Student: The target is the RQC P-site tRNA stabilizing factor from a Clostridiales bacterium: MRIDKFLKVSRIIKRRTIANEAADNGRISVNGKVVKPSYDIKINDIVEIKFGDQTSKFKITAIPTKQSVRTDEVAEMID

The starting antibody Fv, numbered sequentially along each chain, is: VH: QVQLVQSGAELKKPGSSVKVSCKASGYDYTPPFMNWVKQAPGQGLEWIGRINTNSGKTHYNQDFKDKATLTVDKSTNTAYMELSSLRSEDTAVYYCARSDIFLIDDWGQGTLVTVSS VL: DIQMTQSPSTLSASVGDRVTITCKASENSGSLLSWYQQKPGKAPKLLIYGNSYLETGVPSRFSGSGSGTDFTLTISSLQPDDFATYYCGQRTSSPVTFGQGTKVEVK

Predicted complex (target, then binder):
Amino acid sequence: MRIDKFLKVSRIIKRRTIANEAADNGRISVNGKVVKPSYDIKINDIVEIKFGDQTSKFKITAIPTKQSVRTDEVAEMID
Amino acid sequence: QVQLVQSGAELKKPGSSVKVSCKASGYDYTPPFMNWVKQAPGQGLEWIGRINTNSGKTHYNQDFKDKATLTVDKSTNTAYMELSSLRSEDTAVYYCARSDIFLIDDWGQGTLVTVSS
Amino acid sequence: DIQMTQSPSTLSASVGDRVTITCKASENSGSLLSWYQQKPGKAPKLLIYGNSYLETGVPSRFSGSGSGTDFTLTISSLQPDDFATYYCGQRTSSPVTFGQGTKVEVK
Repeated sequence: MRIDKFLKVSRIIKRRTIANEAADNGRISVNGKVVKPSYDIKINDIVEIKFGDQTSKFKITAIPTKQSVRTDEVAEMID
Repeated sequence: QVQLVQSGAELKKPGSSVKVSCKASGYDYTPPFMNWVKQAPGQGLEWIGRINTNSGKTHYNQDFKDKATLTVDKSTNTAYMELSSLRSEDTAVYYCARSDIFLIDDWGQGTLVTVSS
Repeated sequence: DIQMTQSPSTLSASVGDRVTITCKASENSGSLLSWYQQKPGKAPKLLIYGNSYLETGVPSRFSGSGSGTDFTLTISSLQPDDFATYYCGQRTSSPVTFGQGTKVEVK
């Protein structure tokens, strides 16, 4: 699953166009490396998202099988 | 469709406190943040802070960190804002608003808090 | 803090008019701008997100443009339902900040 789709489906970034733009602008890192919107997620990936002075951090705990899921079904928010 | 329903209007005396509730009605797919916004009469919108509804962690506008306390009850899908040491300048409509990490998109109907002697 | 300055503060218009509202940010932080509509006694409603993306269910007569520090909301042909106050806002920098509002009223 692409990370931009994961972010939308998990509702961490509800709008896929915003998730794609964030990744294209280097705001999304996985395991310490900046990723493209097309990055294929893996279980246990550590994701950081930066915007301005704000940072969100979470671990991917499952790959979604539905078009929309609760955040806590597929991610553990670390802050 | 999810709606945010806030508690009713409050009339308070200076020096008291008030606790406003914001209940998410509907099912399941709540974005992780609840924000609170102040709109004084005839004025614009002023962000108070947000709470992560999963972890309970808070971020406050510095101007409100000694005025507002944000909490959440996950079992009832209800967020709360408590305002302390009320003064006349605290008279406003207070909104709860859901967001993801970048965008505030869904707003409650607002709660009028009036502080008068 | 990023200050958001809207102009004009009030705009008188007739049904069918093209309406343009501007929002200027005090600095470019790479912020993504949103536009909200608020009617008297009602909560704000999201219209535009990410500078130019139309929210689902919002009529196509609404459009957003701009980047950096200068942003514009346009209503291509004003309808009776569009008389309201409009706010720009940004959430990517803390604190979240909004413009002071632009009231669009009947001419």

Tutor: All structures, and all verdicts on whether binding rises, falls or holds, are computed rather than measured.

Student: Would heavy-chain P31->D be preferred over the starting design?

Tutor: Yes, it is predicted to bind better and becomes the incumbent. In CDR-H1, proline only grazes target R11. Aspartate forms salt bridges with target R11 and K14, so matching this positive patch probably outweighs losing light-chain R91's backbone hydrogen bond to target Q54.

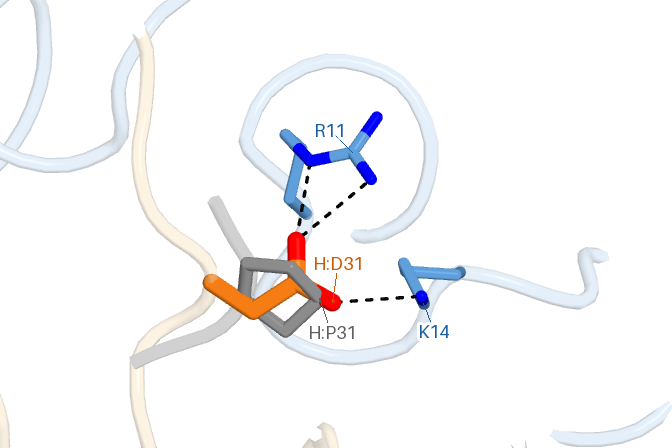
Heavy-chain P31->D beside target R11 and K14, with the old side chain gray, the new one orange and target residues blue. These views use one predicted model apiece and draw its polar contacts as dashes; only those that persist from model to model count as bonds in the text.

Student: Is heavy-chain N54->Y likely to gain or lose affinity?

Tutor: A gain is predicted, and it carries forward. This CDR-H2 asparagine rests against target M77. Tyrosine instead lies against target T71 and D72 and hydrogen-bonds to the T71 backbone. Its broad ring plausibly covers this surface better.

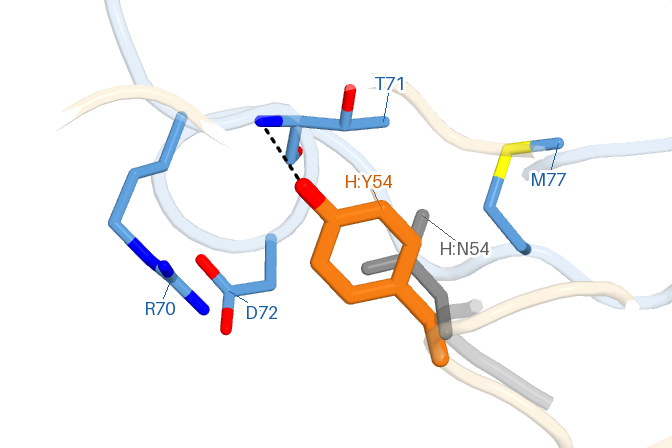
Heavy-chain N54->Y with target R70, T71, D72 and M77.

Student: Is heavy-chain P32->L/Y54->F/I101->L predicted to bind more strongly?

Tutor: Yes, it appears stronger in the model, and all three changes stay. Position 32 trades target R11 for greasy M77. Phenylalanine keeps the ring against target T71 and D72 without the hydrogen bond. In CDR-H3, leucine 101 retains the backbone hydrogen bond with target I12 and the contacts with I12, I49 and S56, adding I13. Better hydrophobic fit may explain the gain, but no single change can claim it.

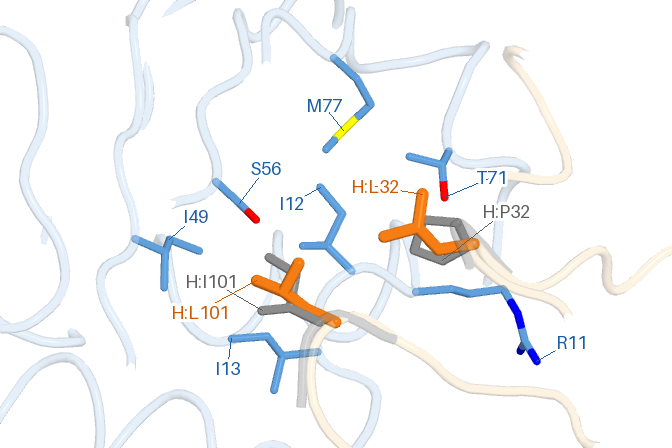
Heavy-chain I101->L and P32->L with target R11, I12, I13, I49, S56, T71 and M77.

Student: Does heavy-chain L32->I with light-chain L32->P/T92->S reduce affinity?

Tutor: No, predicted affinity seems steady, so the incumbent stands. Heavy-chain position 32 switches from target M77 to I12. The light-chain proline, in CDR-L1, leaves target I18 and only skims R27. The serine, in CDR-L3, still meets target F51, but the backbone hydrogen bond to Q54 disappears. Either these contacts matter little or their effects cancel.

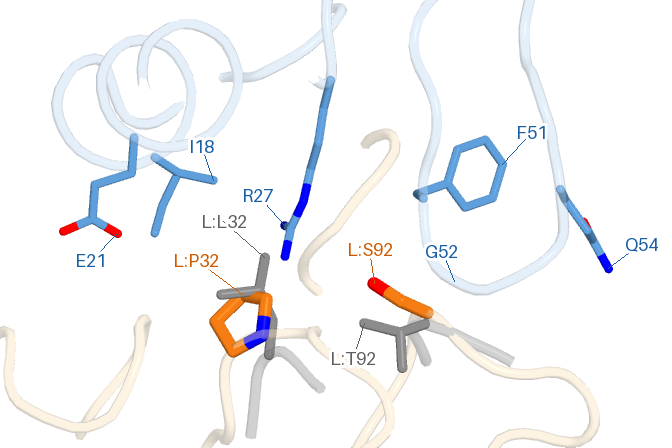
Light-chain T92->S and L32->P with target I18, E21, R27, F51, G52 and Q54.

Student: Imagine only light-chain T92->V. How would affinity compare?

Tutor: It is expected to be comparable, and threonine stays. Valine has a similar shape without the hydroxyl. It loosens the contact with target F51, brushes G52 and D53, and loses the backbone hydrogen bond to Q54, which suggests that bond is dispensable.

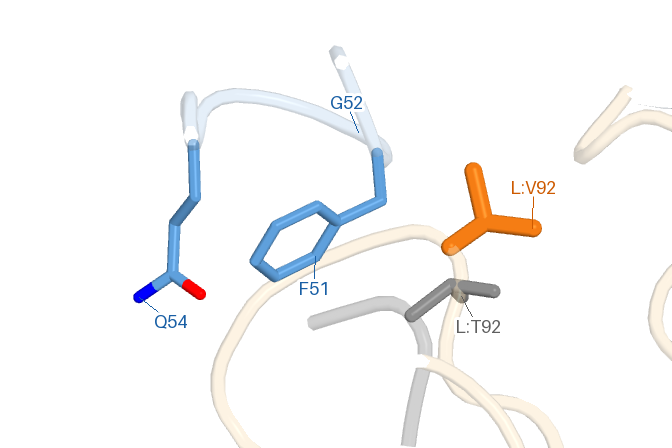
Light-chain T92->V near target F51, G52 and Q54.

Student: Would light-chain S29->T be worth keeping?

Tutor: Not especially; predicted binding hardly moves, so it is dropped. Neither residue at this CDR-L1 position touches the target consistently. Light-chain T92 loses its contacts with target F51 and Q54, without evident cost.

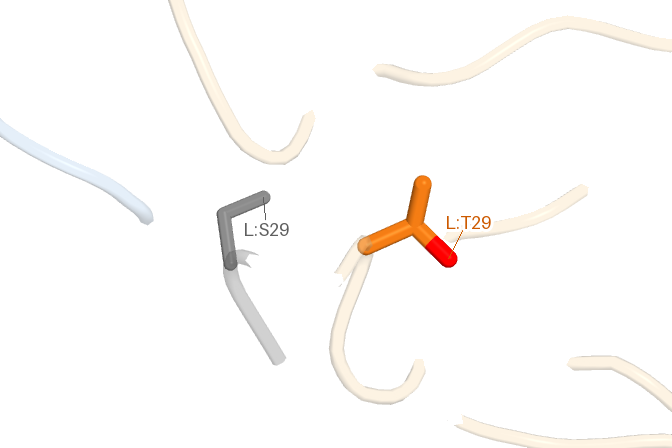
Light-chain S29->T, with the old binder overlaid on the new pose and no target residue near enough to draw.

Student: Would heavy-chain F54->R be preferred over the incumbent?

Tutor: No, the incumbent is predicted to bind better. Arginine forms a salt bridge with target D72, but gives up the ring's contact with T71 and brings positive charge near R70. Repulsion and lost packing probably outweigh the new bridge.

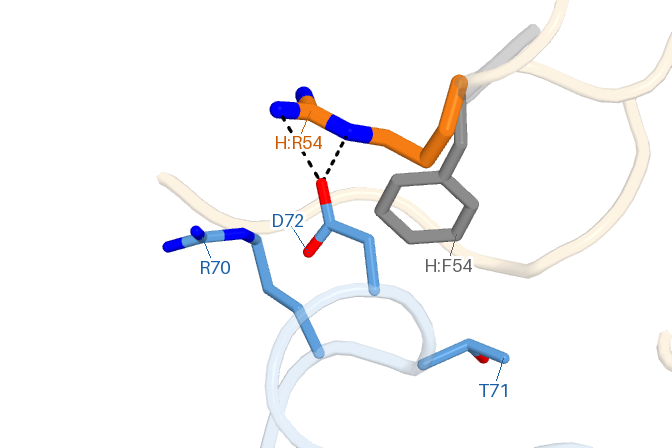
Heavy-chain F54->R with target R70, T71 and D72.

Student: Is heavy-chain D100->E/D106->N with light-chain L32->F likely to gain or lose affinity?

Tutor: A loss is predicted, so none is kept. In CDR-H3, glutamate 100 preserves the hydrogen bond to the target K14 backbone and adds a salt bridge with R15, but leaves I12. Asparagine 106 removes a negative charge that was just within reach of target K14. The light-chain phenylalanine extends beyond target I18 to E21, A22 and R27. Despite these added contacts the design fares worse, and the cause cannot be isolated.

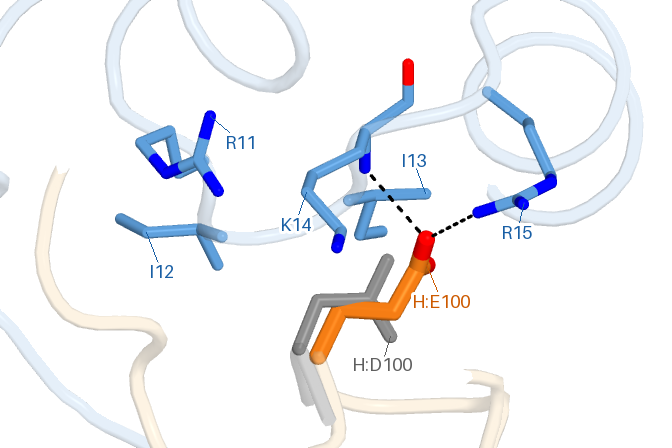
Heavy-chain D100->E with target R11, I12, I13, K14 and R15.

Student: Is heavy-chain D31->N/D100->Q with light-chain L32->W predicted to bind more strongly?

Tutor: No, it appears much weaker in the model and is set aside. Asparagine 31 loses the salt bridges with target R11 and K14. Glutamine 100 hydrogen-bonds to the target R11 backbone, abandoning aspartate's hold on I12, I13 and K14. Tryptophan adds target F51 to the I18 contact. Removing negative charge beside a positive patch is the likeliest cause, though the bulky tryptophan may contribute.

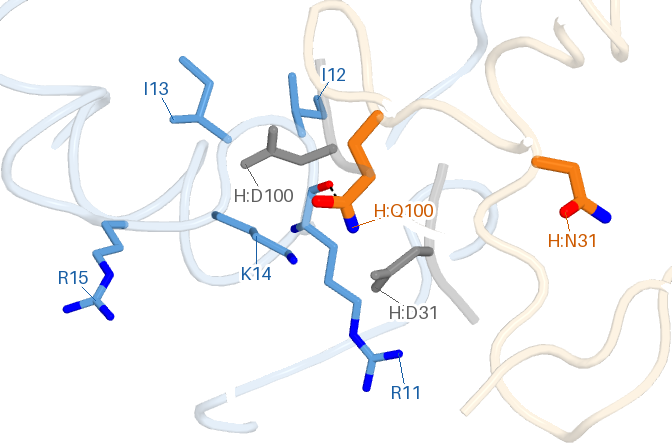
Heavy-chain D100->Q and D31->N with target R11, I12, I13, K14 and R15.

Student: Does heavy-chain T30->E reduce affinity?

Tutor: No, computed affinity holds, and the incumbent remains. This CDR-H1 threonine already hydrogen-bonds to target R70, and glutamate substitutes a salt bridge. The exchange may simply be even, since charged groups pay to shed water.

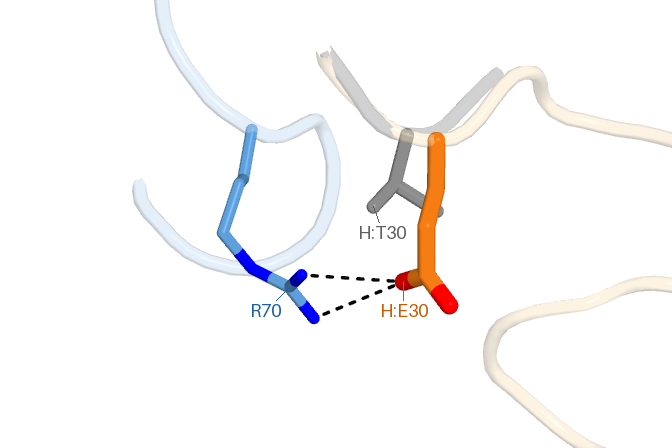
Heavy-chain T30->E beside target R70.

Student: Suppose the only difference is light-chain L32->I. How does it compare?

Tutor: Predicted affinity is roughly unchanged, so leucine stays. Isoleucine branches closer to the backbone and loses leucine's contact with target I18, which apparently contributes little.

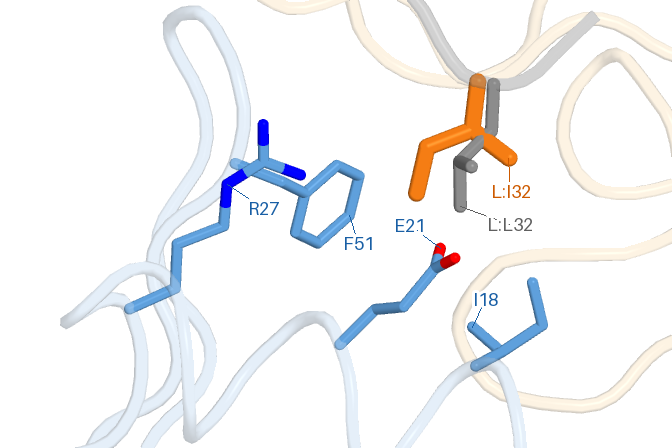
Light-chain L32->I with target I18, E21, R27 and F51.

Student: Would light-chain L32->P alone be worth adopting?

Tutor: Not especially; modelled binding is about the same, and it is not adopted. Proline also lets go of target I18, and the loop seems to tolerate its rigid backbone.

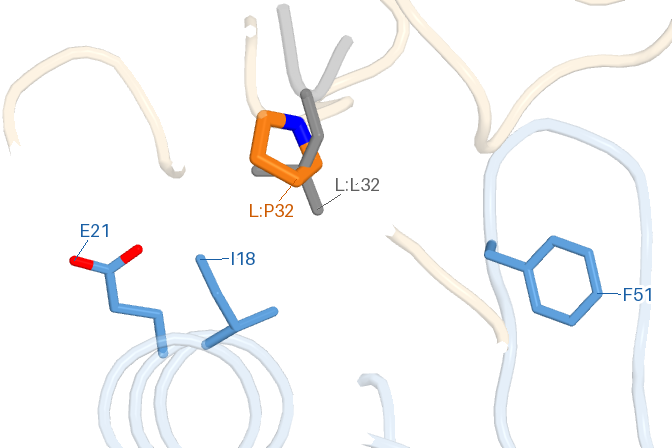
Light-chain L32->P with target I18, E21 and F51.

Student: Would light-chain L32->V be preferred over the incumbent?

Tutor: No, neither is predicted to bind better, so the incumbent stays. The shorter valine only brushes target I18, while light-chain R91 gains a hydrogen bond to target Q54. This position seems indifferent among the smaller nonpolar residues tried.

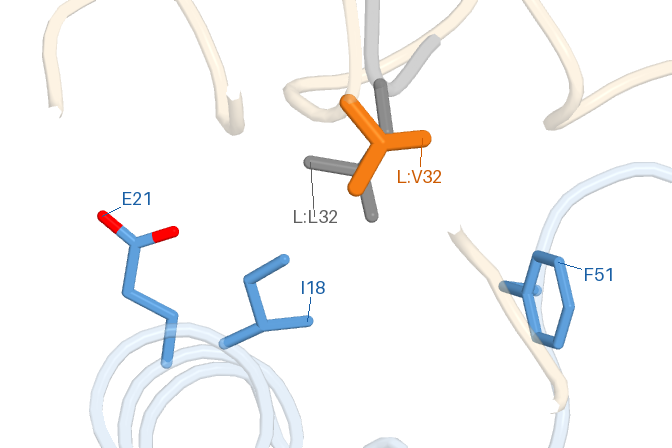
Light-chain L32->V with target I18, E21 and F51.

Student: Is light-chain Y53->S likely to gain or lose affinity?

Tutor: Likely neither; predicted affinity holds, and tyrosine remains. Its ring, in CDR-L2, covers target T17 and I18, whereas serine scarcely reaches T17. Heavy-chain L103 picks up contact with target I18, which might compensate.

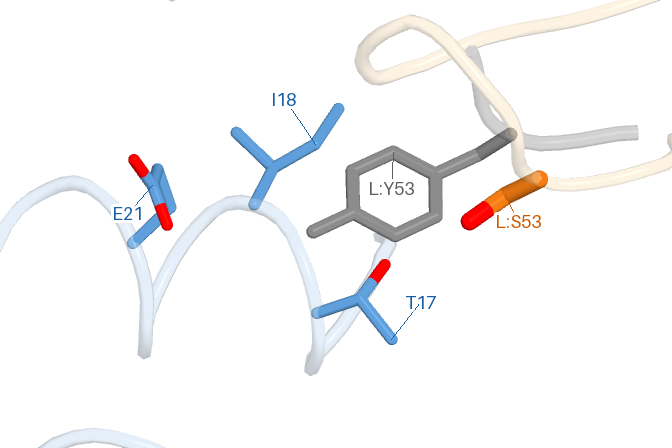
Light-chain Y53->S with target T17, I18 and E21.

Student: Is heavy-chain F102->L predicted to bind more strongly?

Tutor: Yes, it appears stronger in the model and becomes the incumbent. This CDR-H3 phenylalanine sits against target I13, I49 and F51; leucine keeps I13 and F51 but loses I49. The contacts do not explain the gain, although a smaller, more flexible side chain might settle more easily here.

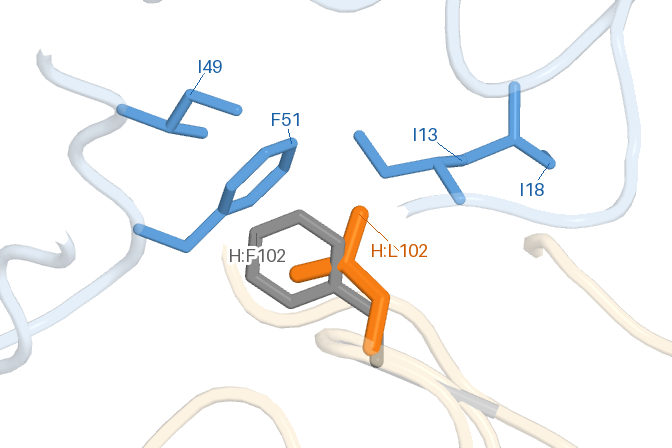
Heavy-chain F102->L with target I13, I18, I49 and F51.

Student: Does heavy-chain F54->Y reduce affinity?

Tutor: No, predicted affinity seems steady, and phenylalanine stays. Both rings lie against target R70, T71 and D72. Tyrosine restores the hydrogen bond to the T71 backbone without benefit, suggesting that the ring is what matters.

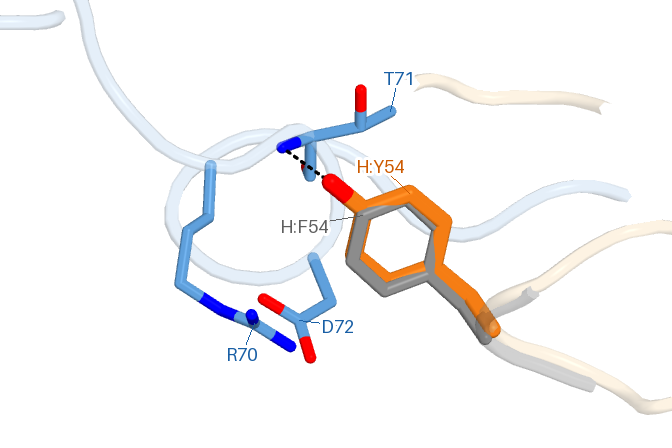
Heavy-chain F54->Y with target R70, T71 and D72.

Student: Which design comes out best overall?

Tutor: The one carrying heavy-chain P31->D/P32->L/N54->F/I101->L/F102->L and the original light chain. It is predicted to bind far better than the start, with a confidently modelled interface: VH: QVQLVQSGAELKKPGSSVKVSCKASGYDYTDLFMNWVKQAPGQGLEWIGRINTFSGKTHYNQDFKDKATLTVDKSTNTAYMELSSLRSEDTAVYYCARSDLLLIDDWGQGTLVTVSS VL: DIQMTQSPSTLSASVGDRVTITCKASENSGSLLSWYQQKPGKAPKLLIYGNSYLETGVPSRFSGSGSGTDFTLTISSLQPDDFATYYCGQRTSSPVTFGQGTKVEVK

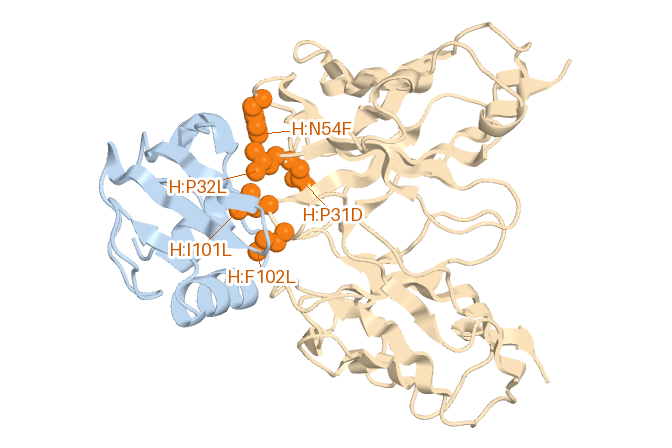
The whole final complex, with the target pale blue, the binder pale orange and side chains that differ from the start as orange spheres.

Student: What does this target want from a binder?

Tutor: The predictions favor acidic residues facing target R11, K14 and R15. Heavy-chain D31 has the clearest support, alongside D100's backbone-directed hydrogen bond and salt bridges from heavy-chain D105 and light-chain E55, the last two never varied. They favor leucines at heavy-chain 101 and 102 against the hydrophobic patch of target I12, I13, I49 and F51, and an aromatic ring at heavy-chain 54 over target R70 to D72. Heavy-chain L32 meets target M77, though its own contribution is unresolved.

Light-chain positions 29, 32, 53 and 92 tolerate the single changes tried but gain nothing. The predictions argue against arginine at heavy-chain 54 and, less cleanly, against neutralizing the heavy-chain aspartates or placing large aromatics at light-chain 32, since those changes came together.